The site on this DUF3253 domain-containing protein from Bradyrhizobium poses a mixed chemical problem: an arginine-rich helix, exposed hydrophobic side chains and acidic residues all lie within reach of one binder, here an antibody Fv.

Target: MKNPSPGMRRALRQAQLYGHLLVRNDRLYYPGGNHPICSVQVAREMVRSGWLRSQGGEYEITPEGQFAAETELSR

Starting Fv: VH: QVQLVQSGAEVKKPGSSVKVSCKASGYTFSNSYISWVRQAPGQGLEYLGIIDIEFGYSNYNEKFKGRVTITADKSTSTAYMELSSLRSEDTAVYYCARGGGYYGGISGYFDVWGQGTMVTVSS VL: DVVMTQSPLSLPVTLGQPASISCRSSQSLLHSYGDNALYWFQQRPGQSPRRLIYKTSDRDSGVPDRFSGSGSGTDFTLKISRVEAEDVGVYYCMQSRRLPATFGQGTKLEIK

The predicted pose of the binder on its target:
């Protein structure tokens, strides 16, 4: 079972909190943020893992991504 | 038996600050979210903000910009909300609620509420 | 901010009769995977709010099946099939699709 990296978990929890992440200059941002959360390359890895879904220039967390973001500390 | 237990009622003067505590029990606090909501007498519910306890991110309703601070202490399983520069219109019951991020994302928003803390601001 | 508009704001109901509360959002609450970030809360007199419904239609544990939620996008409804005396209180819808989370104005349900 693959787990998201700490950086991916941070990004997934931001997506969960804000409902979506925005793309600007090949980086993801939470709405109103001025510091990038992760690269689009990392976001595409999370899409391949089933944790994010790309739609209309935004990224949204999936049910699988929500579970993955919560699992790390249970060990 | 998930519980959120808040600190007691407070009476404050205008211009001062109040810090309300919210102690969690019965679940894993350290990777959860706590939100704060208030209700003025006879009025509806108003969202103040949220903290991601695991990573320490806080987000606040812009209406309270610069006056609200939400923090947490993992070692005591306690969240805090501090409201500064108090005005009479800040008189309200302040609630903490468990929210966000826990199992299924949107299913975890405000599923458990504290008992509320009355804050009265008067001269 | 997403504006949540409830109607009616005051709802007198005869015991045993149905009740219906409308909630409209200024923006779609639909996630790309088909769920809506729409919740219903009940606040009985003198008590903290209690969550009844999440994801538009999912009842929380211990919520009687006479409560049902429906809708999608911007238009949502809470129904009580047969109102009981214990249902007296104020009902709020809320969205979590966009921060800040926002509530409707509340609907006060009373027994006439």
């Amino acid at each position: 079972m693959k787990n998201p990296s700490p950086g991916m978990r941070r990004a997934l929890r931001q997506a969960q909190l804000y409902g979506h992440l925005l793309v600007r200059n090949d980086r993801l941002y939470y709405p109103g943020g001025n510091h990038p959360i992760c690269s689009v390359q990392v976001a595409r890895e999370m899409v391949r893992s089933g944790w994010l879904r790309s739609q209309g220039g935004e990224y949204e967390i999936t049910p699988e991504g929500q579970f993955a973001a919560e699992t790390e500390l249970s060990r | 038996q998930v519980q959120l237990v808040q600190s007691g009622a407070e009476v404050k003067k205008p211009g001062s600050s109040v810090k309300v505590s919210c102690k969690a029990s019965g679940y894993t606090f350290s990777n959860s979210y706590i939100s704060w909501v208030r209700q003025a007498p006879g009025q509806g519910l108003e969202y103040l903000g949220i903290i991601d306890i695991e990573f320490g991110y806080s987000n606040y309703n812009e209406k309270f910009k610069g006056r609200v601070t939400i923090t947490a202490d993992k070692s005591t399983s306690t969240a805090y909300m501090e409201l500064s520069s108090l005005r009479s219109e800040d008189t309200a019951v302040y609630y903490c609620a468990r929210g966000g991020g826990y199992y299924g994302g949107i299913s975890g928003y405000f599923d458990v509420w504290g008992q509320g803390t009355m804050v009265t601001v008067s001269s | 901010d997403v504006v949540m508009t409830q109607s009616p704001l005051s709802l007198p109901v005869t015991l045993g009769q149905p009740a219906s509360i409308s909630c409209r959002s200024s923006q779609s609450l639909l996630h790309s995977y088909g769920d809506n970030a729409l919740y219903w809360f009940q606040q009985r007199p003198g008590q903290s709010p209690r969550r009844l419904i999440y994801k538009t239609s999912d009842r929380d544990s211990g919520v009687p099946d006479r409560f049902s939620g429906s809708g999608s996008g911007t238009d949502f409804t809470l129904k009580i099939s047969r109102v009981e005396a214990e249902d007296v209180g104020v009902y709020y819808c809320m969205q979590s699709r966009r921060l800040p989370a926002t509530f409707g104005q509340g609907t006060k349900l009373e027994i006439k």

All structures and changes in binding were computed, not measured. Binder residues carry H: or L: for the heavy or light chain, target residues have no prefix, and numbering is sequential along each chain. The baseline was the best design so far, initially the starting Fv.

## Trial 1

H:Tyr33Phe removed the hydroxyl from a CDR-H1 ring that lay against Arg13 and Leu17 and hydrogen-bonded to Gln16 and the Arg13 backbone. Relative to the baseline, the predicted interaction was neither stronger nor weaker. Phenylalanine packed against all three residues, suggesting that the hydrogen bonds added little.

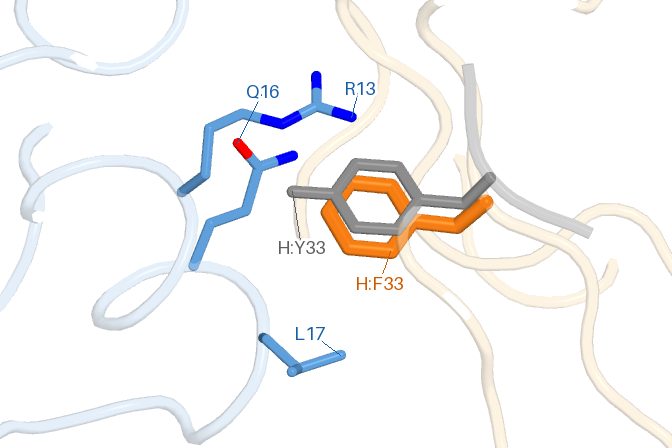
H:Tyr33Phe, with the old side chain gray, the new one orange, and target residues Arg13, Gln16 and Leu17 blue. In every panel, a dashed line is a polar contact in that particular model; some don't hold up in repeat predictions, and the text doesn't count them.

## Trial 2

H:Ile106Leu altered a CDR-H3 residue that grazed Gln66. Given this mutation, the Fv was expected to bind no differently. Leucine made no lasting contact, so probably little was at stake.

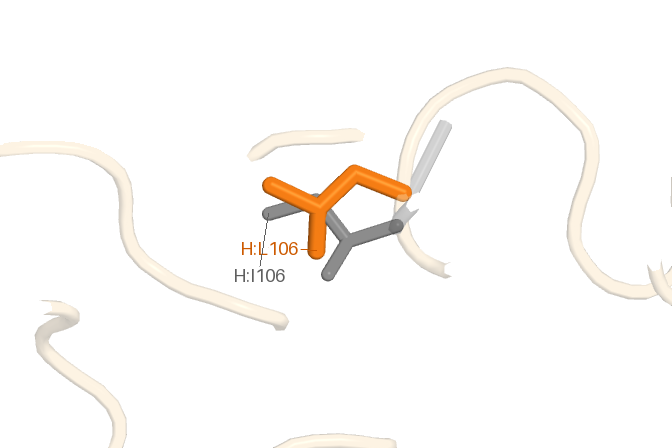
H:Ile106Leu, with no target residue near enough to draw.

## Trial 3

H:Tyr33Asp/L:Leu99Ile replaced the ring contacting Arg13, Gln16 and Leu17, and a CDR-L3 leucine resting on Leu17 and Tyr18. The pair appeared to leave predicted affinity lower. No reliable pose emerged. A charge beside Leu17 or altered branching could have spoiled packing, but the effects were not separated.

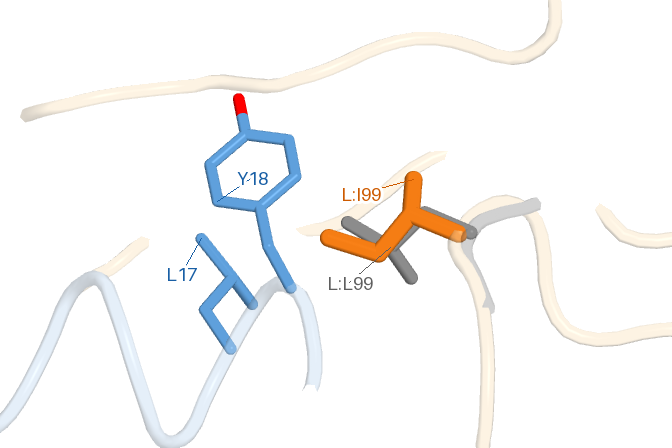
L:Leu99Ile beside Leu17 and Tyr18, overlaid on the earlier pose.

## Trial 4

H:Gly104Ser added a side chain where CDR-H3 brushed Gln66 and Glu70. Per the model, it probably did not alter affinity. Both contacts stayed marginal, consistent with room for a small residue.

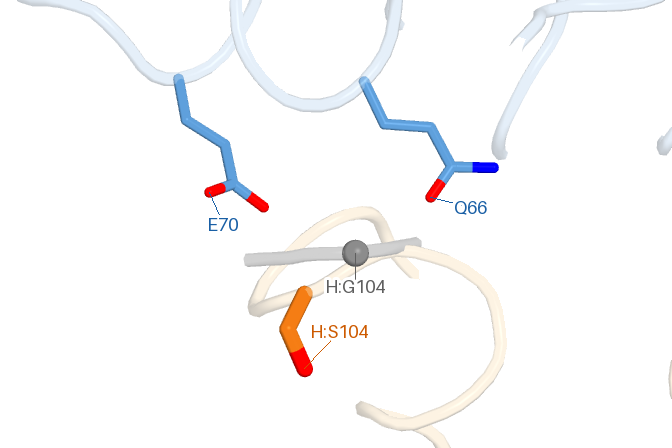
H:Gly104Ser near Gln66 and Glu70.

## Trial 5

H:Ile50Val/L:Arg98Lys shortened a CDR-H2 side chain touching Leu17 and replaced a CDR-L3 arginine that packed and hydrogen-bonded with His20 and paired with Glu58. Predicted affinity stood level with the baseline. Valine still reached Leu17, while lysine held no stable contact, implying that the arginine's interactions were dispensable.

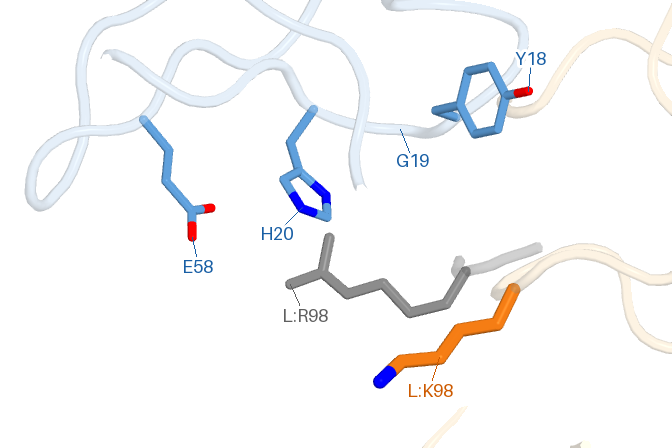
L:Arg98Lys with Tyr18, Gly19, His20 and Glu58.

## Trial 6

H:Ser30Tyr/H:Gly104Ser enlarged a CDR-H1 serine lacking persistent contacts and the glycine near Gln66 and Glu70. The mutations made the modelled interaction weaker than the baseline's, and the pose was uncertain. Because H:Gly104Ser alone was neutral, the bulky tyrosine was the likelier cause, although the contacts did not show why.

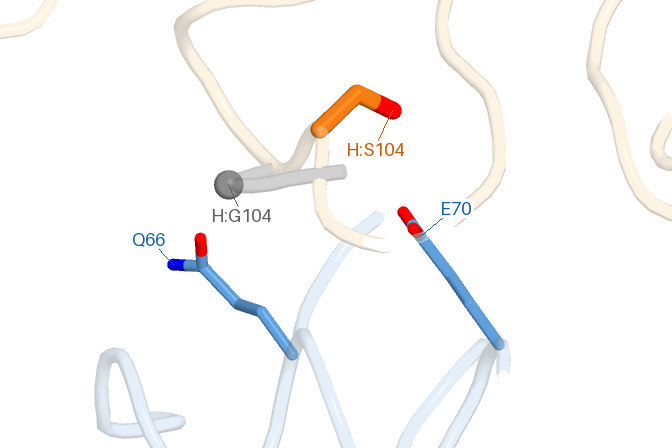
H:Gly104Ser near Gln66 and Glu70, superimposed on the earlier pose.

## Trial 7

H:Gly101Lys/L:Tyr33Ile changed a CDR-H3 glycine skirting Gln16 and Glu70, and a CDR-L1 tyrosine that covered Ile61, Thr62 and Pro63 and hydrogen-bonded to Gln66. With both, the Fv was predicted to bind worse. It could not be placed confidently; either losing the ring or crowding by lysine may have been responsible.

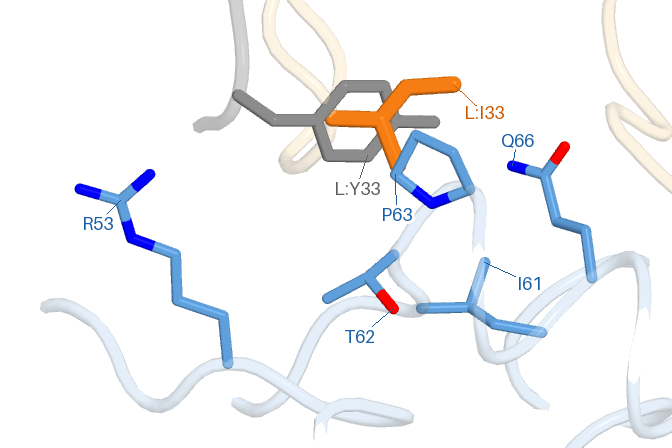
L:Tyr33Ile on the earlier pose, with Ile61, Thr62, Pro63 and Gln66.

## Trial 8

H:Tyr102Trp enlarged a CDR-H3 ring that just reached Glu70. This seemed to leave computed affinity where it was. Tryptophan only skimmed Gln16, apparently trading one marginal contact for another.

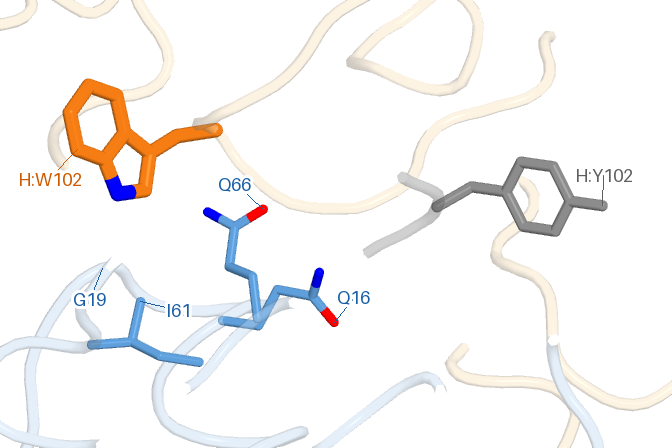
H:Tyr102Trp with Gln16, Gly19, Ile61 and Gln66, the old binder overlaid on the new pose.

## Trial 9

H:Tyr57Asp replaced a CDR-H2 ring lying on Gln14. According to the model, it probably boosted affinity, and the variant became the baseline. Aspartate formed a salt bridge with Arg10 and a hydrogen bond to Gln14. It likely extended the charge matching by which H:Asp52 engaged Arg13, and H:Glu54 both Arg9 and Arg13.

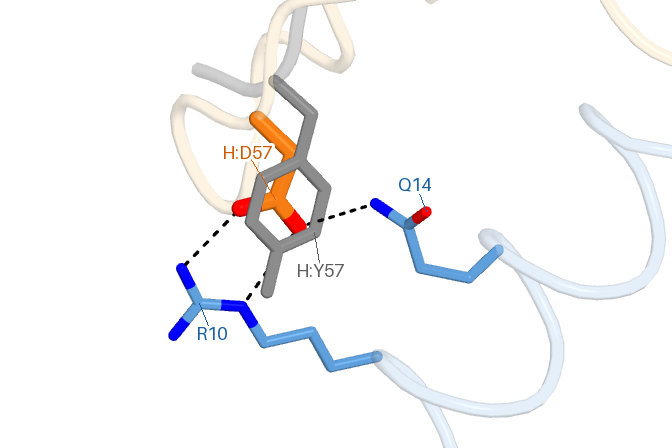
H:Tyr57Asp with Arg10 and Gln14.

## Trial 10

H:Phe55Val removed a CDR-H2 ring spanning Arg9, Arg10 and Arg13. Predicted affinity fell far below the baseline. Valine reached only Arg10, and new packing by H:Glu54 against the other two did not compensate. The long arginine side chains probably needed a broad, flat partner.

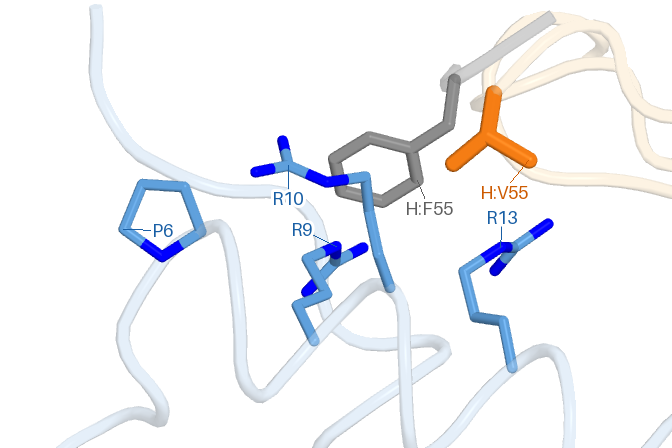
H:Phe55Val with Pro6, Arg9, Arg10 and Arg13.

## Trial 11

H:Gly101Asp/L:Arg97Glu substituted acids for a glycine then grazing Gln16 and Leu17, and for a CDR-L3 arginine that paired with Glu60 and hydrogen-bonded to the Gly19 backbone. Against the baseline, the computed interaction was far weaker, with no dependable pose. Repulsion from Glu60 was plausible, though the aspartate may also have contributed.

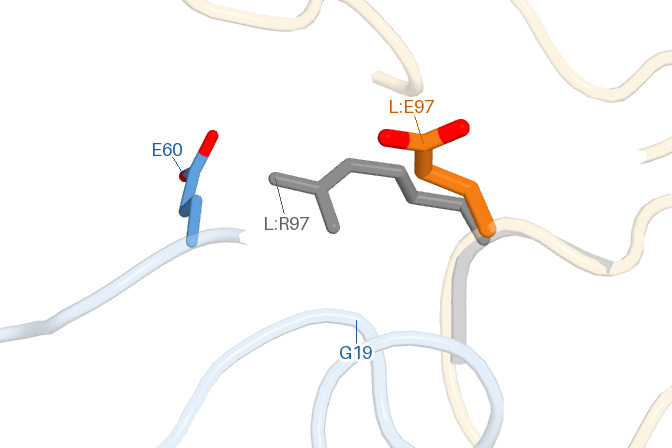
L:Arg97Glu beside Gly19 and Glu60, placed on the earlier pose.

## Trial 12

H:Tyr103Phe/L:His31Tyr changed a CDR-H3 tyrosine that rested on Pro63 and hydrogen-bonded through its backbone to Gln66, and a CDR-L1 histidine lightly touching Gly19 and Glu60. This Fv was expected to bind better and became the baseline. L:Tyr31 packed against Glu60, whereas H:Phe103 merely brushed Glu70. The H:Gly104 and H:Gly105 backbones gained hydrogen bonds to Glu70, and L:Arg98 lost its bond to His20. Either the new packing or a shift in CDR-H3 could explain the gain.

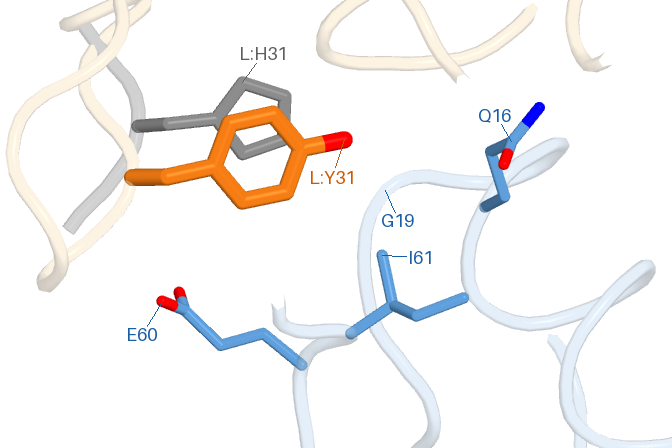
L:His31Tyr with Gln16, Gly19, Glu60 and Ile61.

## Trial 13

H:Tyr33Phe/L:Ala101Tyr altered a tyrosine by then contacting only Arg13, and a CDR-L3 alanine with no consistent partner. Predicted affinity appeared higher, and both mutations entered the baseline. H:Phe33 lay against Arg13 and Leu17, L:Tyr101 hydrogen-bonded to the Leu17 backbone, and H:Ile106 gained packing with Gln16. The tyrosine's longer reach plausibly helped, but H:Tyr33Phe had been tested alone only in an earlier background, so credit remained uncertain.

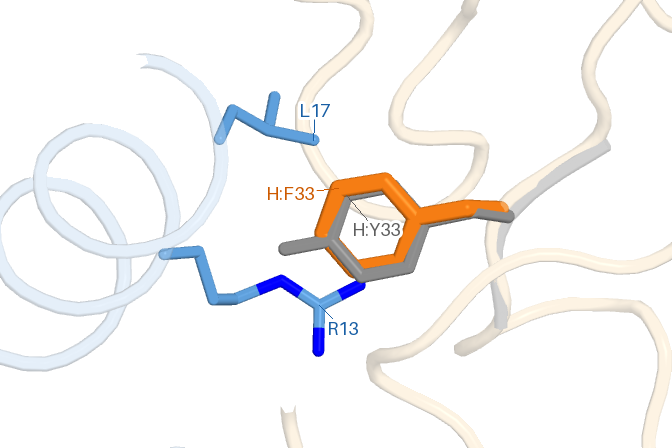
H:Tyr33Phe with Arg13 and Leu17.

## Trial 14

L:Arg97Asn shortened and neutralized the side chain linking Glu60 and the Gly19 backbone. In the model, this probably lowered affinity. Asparagine only grazed Tyr18 and Gly19. New contacts by L:Tyr31, L:Ser32 and L:Arg98 apparently could not replace the lost salt bridge and hydrogen bond, a reading consistent with trial 11.

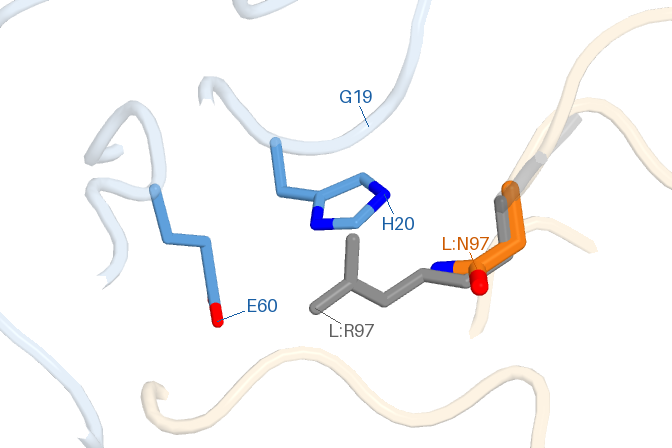
L:Arg97Asn with Gly19, His20 and Glu60.

## Trial 15

L:Tyr33His exchanged the ring that covered Thr62 and Pro63 and hydrogen-bonded to Gln66. Modelled affinity remained level with the baseline. Histidine kept the packing without the bond, and L:Ser32 settled against Arg53, suggesting that the ring mattered more than the hydroxyl.

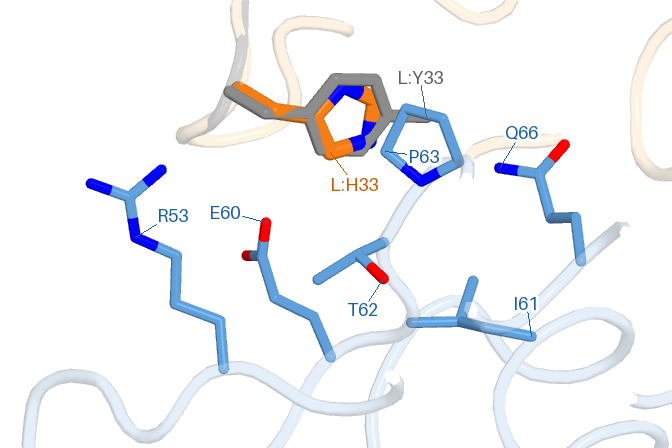
L:Tyr33His with Arg53, Thr62, Pro63 and Gln66.

## Trial 16

L:Ser32Asn enlarged a CDR-L1 residue whose backbone and side chain hydrogen-bonded to Arg53 and Glu60. The predicted interaction was about as strong as the baseline's. Asparagine lost Arg53 but kept the Glu60 bonds and added packing there, while H:Asn31 gained a hydrogen bond to Glu72, so the changes may have cancelled.

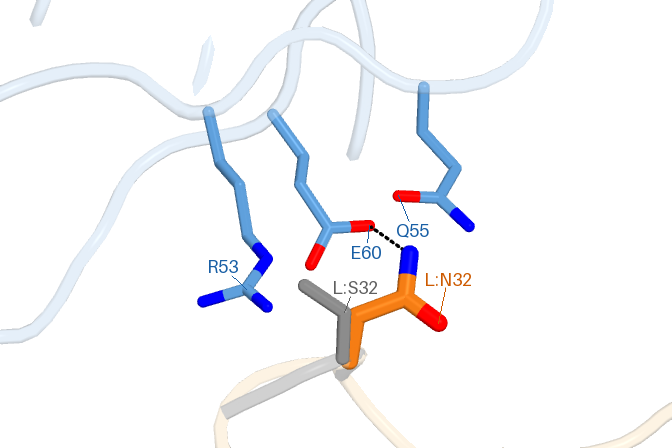
L:Ser32Asn with Arg53, Gln55 and Glu60.

## Final design and site preferences

The best design carried H:Tyr33Phe/H:Tyr57Asp/H:Tyr103Phe/L:His31Tyr/L:Ala101Tyr, from trials 9, 12 and 13, and was predicted to bind far better than the start.

Final Fv: VH: QVQLVQSGAEVKKPGSSVKVSCKASGYTFSNSFISWVRQAPGQGLEYLGIIDIEFGDSNYNEKFKGRVTITADKSTSTAYMELSSLRSEDTAVYYCARGGGYFGGISGYFDVWGQGTMVTVSS VL: DVVMTQSPLSLPVTLGQPASISCRSSQSLLYSYGDNALYWFQQRPGQSPRRLIYKTSDRDSGVPDRFSGSGSGTDFTLKISRVEAEDVGVYYCMQSRRLPYTFGQGTKLEIK

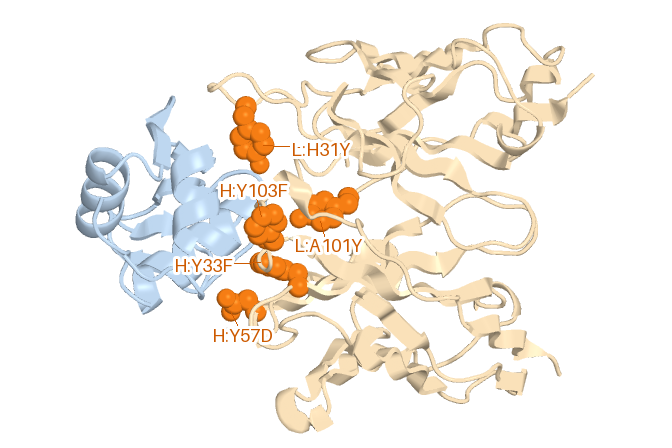
The final complex, with the target pale blue, the binder pale orange and the side chains changed from the start as orange spheres.

Along the arginine-rich helix, the predictions favored a broad ring at H:Phe55 flanked by acids: H:Asp57 for Arg10, and the unvaried H:Asp52 and H:Glu54. Leu17 was best surrounded by hydrophobic side chains at H:Phe33, H:Ile50 and L:Leu99, with L:Tyr101 bonding to its backbone. Near Glu60, they favored a long cation at L:Arg97, a ring at L:Tyr31 and a small polar residue at L:Ser32, with tyrosine or histidine at L:33 covering Thr62 and Pro63. Support for L:Tyr31 and L:Tyr101 came only from paired mutations.

The predictions most clearly disfavored shrinking H:Phe55 or removing the charge and reach of L:Arg97. Paired mutations also cautioned against an acid at H:33, charge at H:101, bulk at H:30 and loss of the ring at L:33.